Engineer: The starting design is a 113-residue nanobody against a leucine-rich repeat domain-containing protein from Candidatus Lokiarchaeota archaeon Loki_b31.

Target: MQFITYQGQKFEVSDNTLILGNHGIEKISKIIGLKGLLNLEALYLFNNKISEIRDLNNLINLEKLNLYGNKIKKIKNLYPLTKVDTLFLSENKFEEIKGLSELKNLQNLSLEDNQISEIKGLAAN

Starting design, numbered sequentially along the chain: EVQLVESGGGVVQPGGSLRLSCVASRILSRFDFNAWYRQTPGNQRDWLATIVEKGATSYADSVKGRFTVSRDNAKNTVYLQMNSLRPEDTALYYCRDMWNNYWGQGTLVTVSS

Folding the sequences together gives this model.
């Protein structure tokens, strides 16, 4: 039985999926046990307060990453996650789109309702 | 224009049950990341439940154990099963397509004796 802990509360991993939406999470680094979930295929972190994508590099089997409704301004630190095919980034604080060239399996990308003032980064895709 | 259509609202006594349904007004290429919200007069919409692409679910503490969200992929329909209803559950209930950011117009649930 695999679990992670956030602020003393346990969350179960089920079917290689972890759902942490709506828990006021500010930093991914505070999710205890996440780095050990080497077989995780889907990670849902929607409607939190995350400002930085980090500490996900061990999740090399991840196929779906949901960061909907957070406070993230930059796409970074995703290059090791080569299996990601679905990426939800809508309702964040992105001002430009960069850092997706390493995600060769990306098929579904959601970027609505951000603060994008320049579209230069989308030409690569 | 796409509209989500909620149905199944009505008047029910405390302790009763209702099942709400939600479907898009036209076929969408993706209808697999869905949520339910509710709203009382003068307040913002409150999140209640989410069902994600793989079918896993998550709930607000206020409804956990009483409400169940589910999806019938063959019918492109999302449901909210509401059990053990209380007067404070009286509200306008909305479904949301979080992939495409569409909302419904709502269905009214009234819990009163």

How does it sit?

Analyst: It has no reliable placement on the target. All structures and outcomes here are computed predictions about the interface, not measurements.

Engineer: Is it a worse binder after D32M in CDR1 and N101S in CDR3?

Analyst: No, it is predicted to bind better, and both mutations carry forward. A pose emerges, with S101 against target E112. M32 makes no lasting contact, though removing a negative charge may suit this acidic surface. Neither mutation can take sole credit.

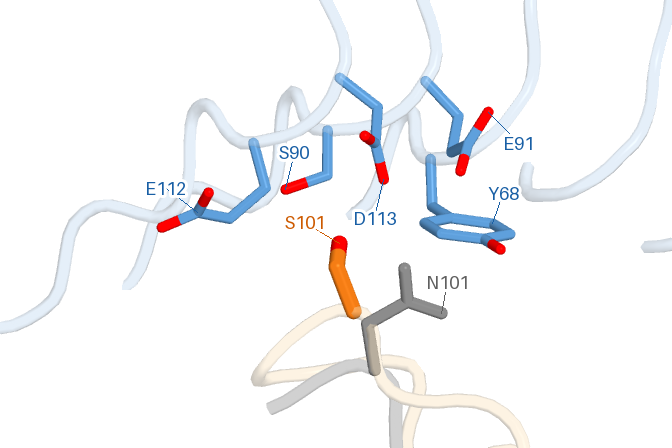
N101S near target E112 and D113, with the old side chain gray, the new one orange and the target blue. Here and below, any dashes link polar atoms that lie close in one sampled model; a bond that most other predictions lack is treated as absent in the text.

Engineer: If we introduce K54G and A56K in CDR2, should we expect improvement?

Analyst: No, expect no meaningful change, so neither is kept. Glycine gives up K54's salt bridge to target D15 and hydrogen bond to T17. Where alanine only grazed target I19, K56 bridges to D15 and hydrogen-bonds to S14. One lysine may simply compensate for the other.

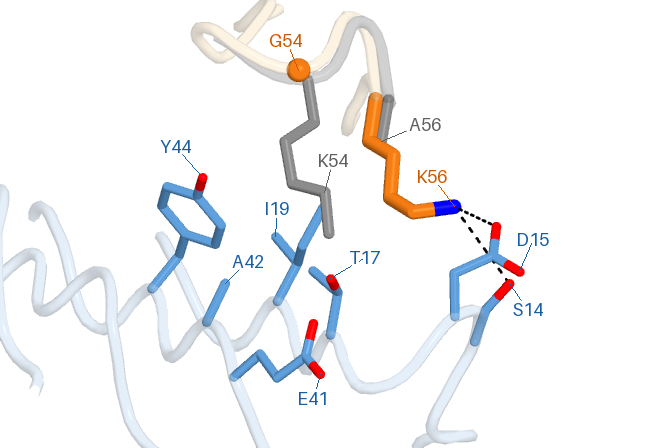
A56K and K54G near target S14, D15 and T17.

Engineer: Does A56K with M98P and W99F in CDR3 outperform the best design so far?

Analyst: Yes, in the prediction, and all three stay. K56 hydrogen-bonds to target S14 and lies along D15, T17 and I19. P98 loses methionine's contact with target Y68 but keeps F88, and its backbone hydrogen-bonds to S90 and S110. The smaller F99 rests on target F88 and S110, giving up T86, N108 and a backbone bond. Their individual shares are unclear.

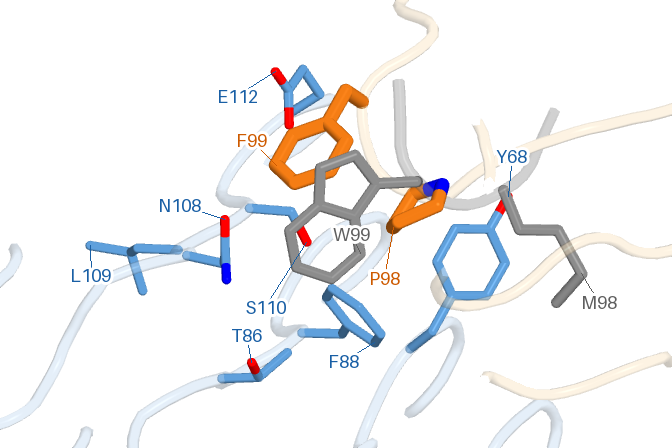
W99F and M98P near target F88 and S110.

Engineer: Does a design with K56R, P98S and S101L retain less affinity?

Analyst: Yes, far less is predicted. R56 bonds to the target backbone at S14 and T17 but leaves D15, while L101 leans on target E112. S98 loses the backbone bond to target S90. Losing proline's rigidity may matter, but it isn't isolated here.

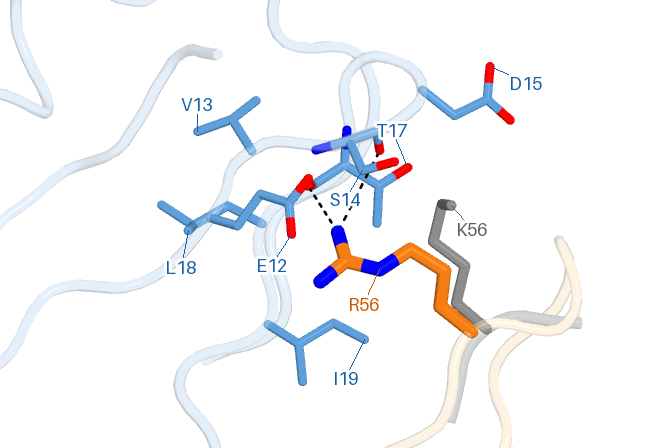
K56R near target S14, D15 and T17.

Engineer: Would P98K alone make binding worse or better?

Analyst: Much worse, by prediction, with no dependable pose. A flexible, charged lysine probably replaces proline poorly against the ring of target F88.

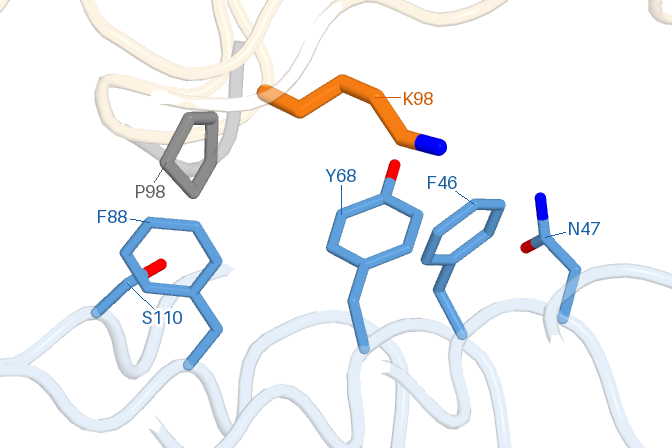
P98K near target Y68, F88 and S110.

Engineer: What happens with E53K, S58L and S101T?

Analyst: Predicted binding deteriorates sharply, and the placement becomes uncertain. Binder S58 and S101 only brushed the target, but E53 formed a salt bridge with target K64, which a lysine could repel.

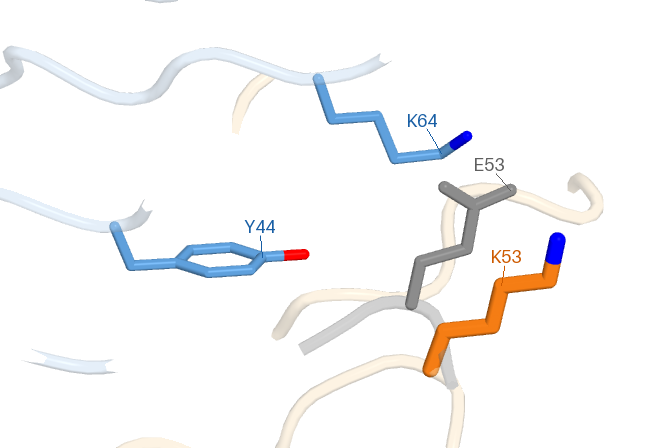
E53K near target Y44 and K64.

Engineer: Is it a worse binder after V52F in CDR2?

Analyst: Yes, it is predicted to bind far worse, without a settled pose. Valine fits against target I19 and Y44, where a phenyl ring may be too bulky.

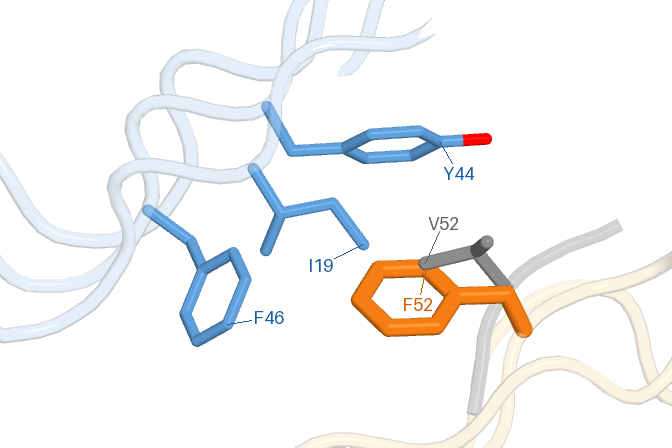
V52F near target I19, Y44 and F46.

Engineer: Should we expect improvement from F33W in CDR1?

Analyst: Yes, improvement is expected, and this becomes the best design so far. Tryptophan keeps phenylalanine's contacts with target F46, Y68 and F88, and trades N66 for Y44. Its broader ring plausibly covers this aromatic patch better. Binder Y37 also comes to rest against target N47.

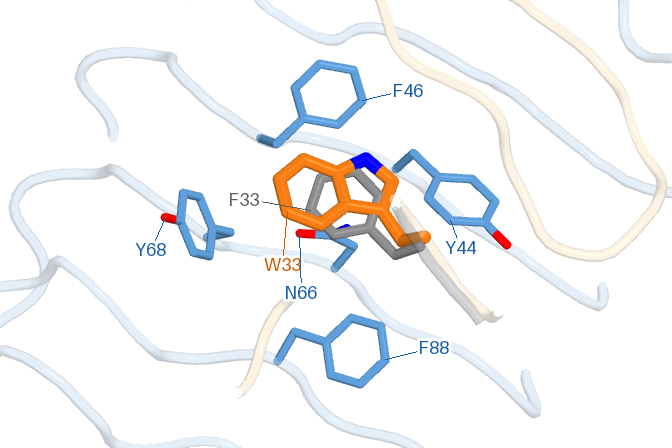
F33W among target Y44, F46, Y68 and F88.

Engineer: Does the combination of S58K, R96M and P98M outperform that design?

Analyst: No, it is predicted to fall far short, with no trustworthy pose. R96 in CDR3 formed salt bridges with target E91 and D113 and a hydrogen bond to Y68. Neutral methionine cannot replace those, though the other mutations may also contribute.

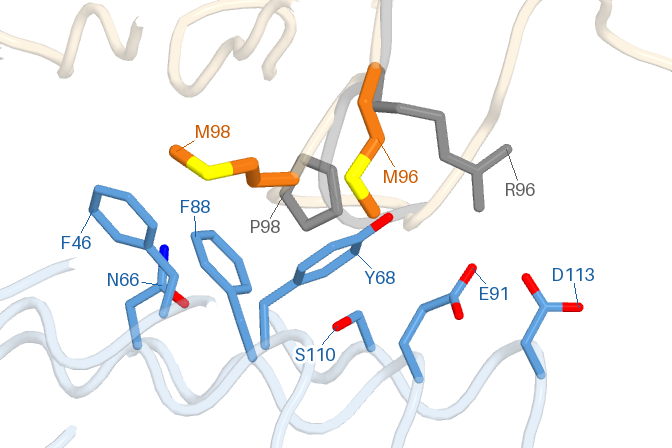
P98M and R96M near target F88, E91 and D113, with the variant laid onto the earlier design's pose.

Engineer: Does a design with V52S, K56S and F99Y retain less affinity?

Analyst: Yes, much less is predicted, and the pose is unresolved. The serines shorten side chains that reached target I19 and Y44, and S14 through T17. Tyrosine adds a hydroxyl where F99 met target F88. Any of these could be responsible.

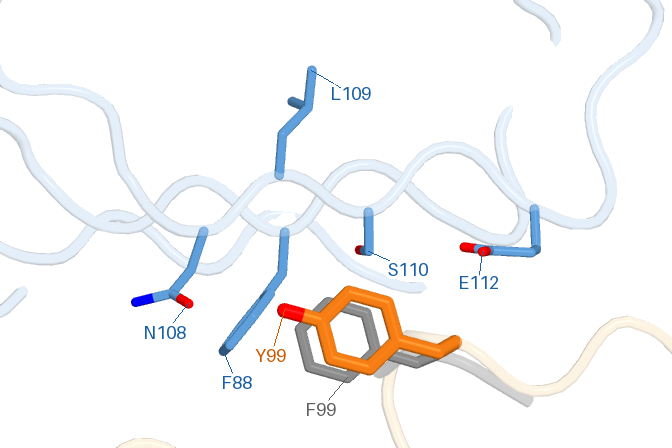
F99Y near target F88 and S110.

Engineer: Would T50P make binding worse or better?

Analyst: Far worse, in the prediction, and no clear pose remains. T50 touches target F46 from the start of CDR2, where proline may distort the binder's strand.

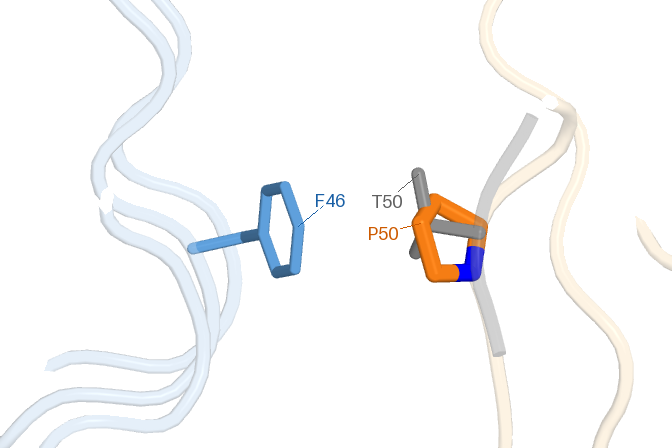
T50P beside target F46.

Engineer: What happens when the binder carries E53R?

Analyst: Binding probably deteriorates greatly, with no convincing placement. Like the earlier lysine, arginine replaces the salt-bridge partner of target K64 with a like charge. Tested alone, it strengthens the case for an acid here.

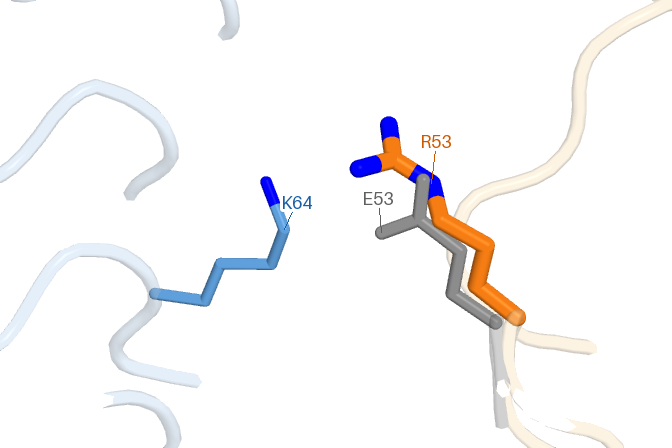
E53R near target K64, with the variant laid onto the earlier design's pose.

Engineer: Is it a worse binder after V52L and K54D?

Analyst: Yes, far worse by prediction, and its position is uncertain. Leucine may fit target I19 and Y44 less neatly than valine. Aspartate removes K54's hydrogen bond to the backbone of target D15 and brings negative charge near D15 and E41.

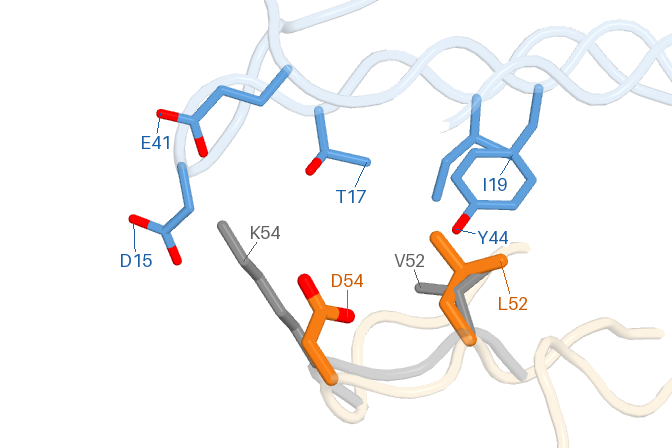
V52L and K54D near target D15, I19, E41 and Y44.

Engineer: If we introduce Y102G in CDR3, should the binder improve?

Analyst: Yes, a gain is expected, and the mutation is kept. Tyrosine had no stable target contact, whereas glycine's backbone hydrogen-bonds to target D113. Less bulk or more flexibility may let the loop approach.

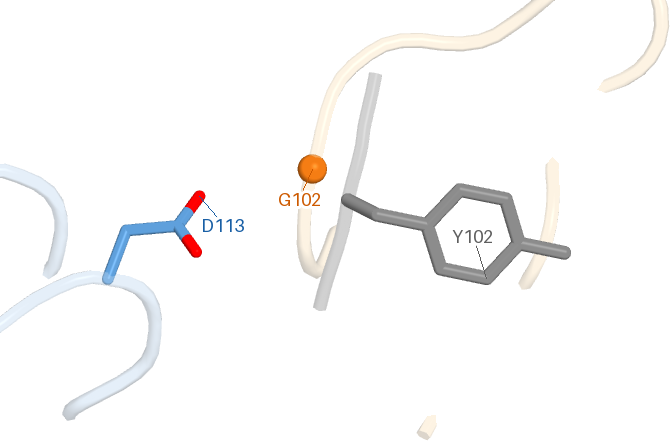
Y102G near target D113.

Engineer: Do D97E, F99Y and N100K together outperform the best design so far?

Analyst: No, they are predicted to underperform badly. E97 loses aspartate's light touch on target Y68, and Y99 keeps target S110 but leaves F88. K100, like asparagine, only skims target E112 and D113, forming no salt bridge. Binder W103 also loses its hydrogen bond to target E91, suggesting the loop shifts.

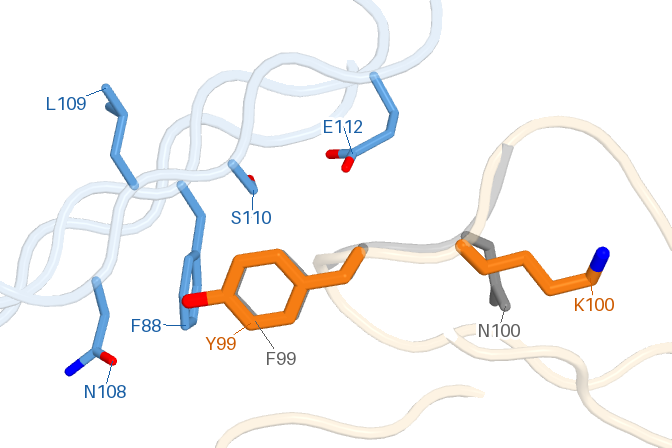
F99Y and N100K near target F88, S110 and E112.

Engineer: Does a design with W33F, K54G and P98M retain less affinity?

Analyst: Yes, far less is predicted. F33 regains target N66 but loses Y44 and Y68. G54 forfeits the bond to target D15 and a salt bridge with E41. M98 touches target Y68 instead of F88, without proline's backbone bonds. Binder M32 and G102 lose their contacts too, so the damage looks widespread.

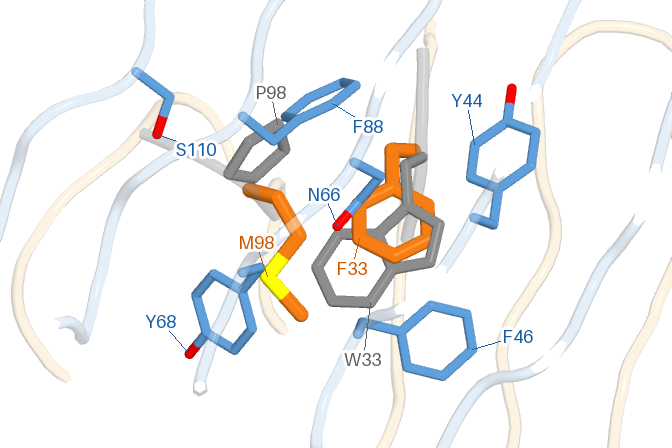
W33F and P98M near target Y44, Y68 and F88.

Engineer: Would P98Y make binding worse or better?

Analyst: Much worse, according to the prediction. Tyrosine adds contact with target Y68 but loses the backbone bond to S90. Binder R96 loses its bridge to target E91, and G102 its bond to D113. The larger ring seems to disturb the surrounding loop.

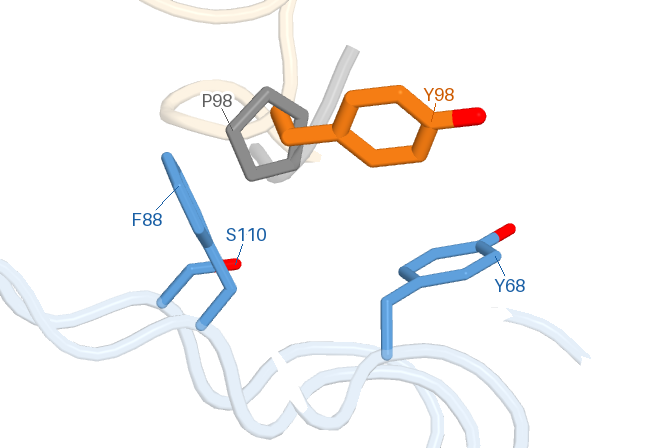
P98Y near target Y68, F88 and S110.

Engineer: Which design is best overall?

Analyst: The one carrying D32M, F33W, A56K, M98P, W99F, N101S and Y102G. It has a confidently modelled interface and is predicted to bind far better than the start.

Final design: EVQLVESGGGVVQPGGSLRLSCVASRILSRFMWNAWYRQTPGNQRDWLATIVEKGKTSYADSVKGRFTVSRDNAKNTVYLQMNSLRPEDTALYYCRDPFNSGWGQGTLVTVSS

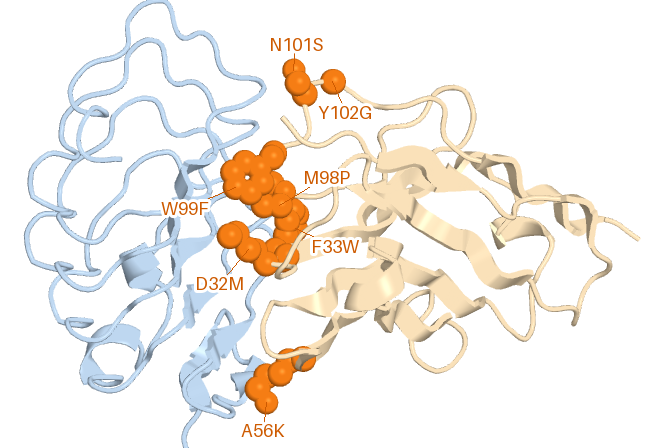
The final complex, with the target pale blue, the binder pale orange and side chains that differ from the start as orange spheres.

Engineer: What does this target want from a binder?

Analyst: The predictions favor nonpolar cover for target Y44, F46, Y68 and F88, centred on binder W33, with M32 and F99 alongside and compact T50 and V52 nearby. Around that, they favor matched charges: binder E53 against target K64, R96 against E91 and D113, and K54 and K56 by the target's loop at D15. In CDR3, they favor proline at 98 and glycine at 102, whose backbones bond to the target.

They disfavor positive charge at binder position 53, a large ring at 52, proline at 50, and lysine or tyrosine at 98. The preferences at 32, 54, 56, 96 and 99 are less certain, because those positions only change alongside others.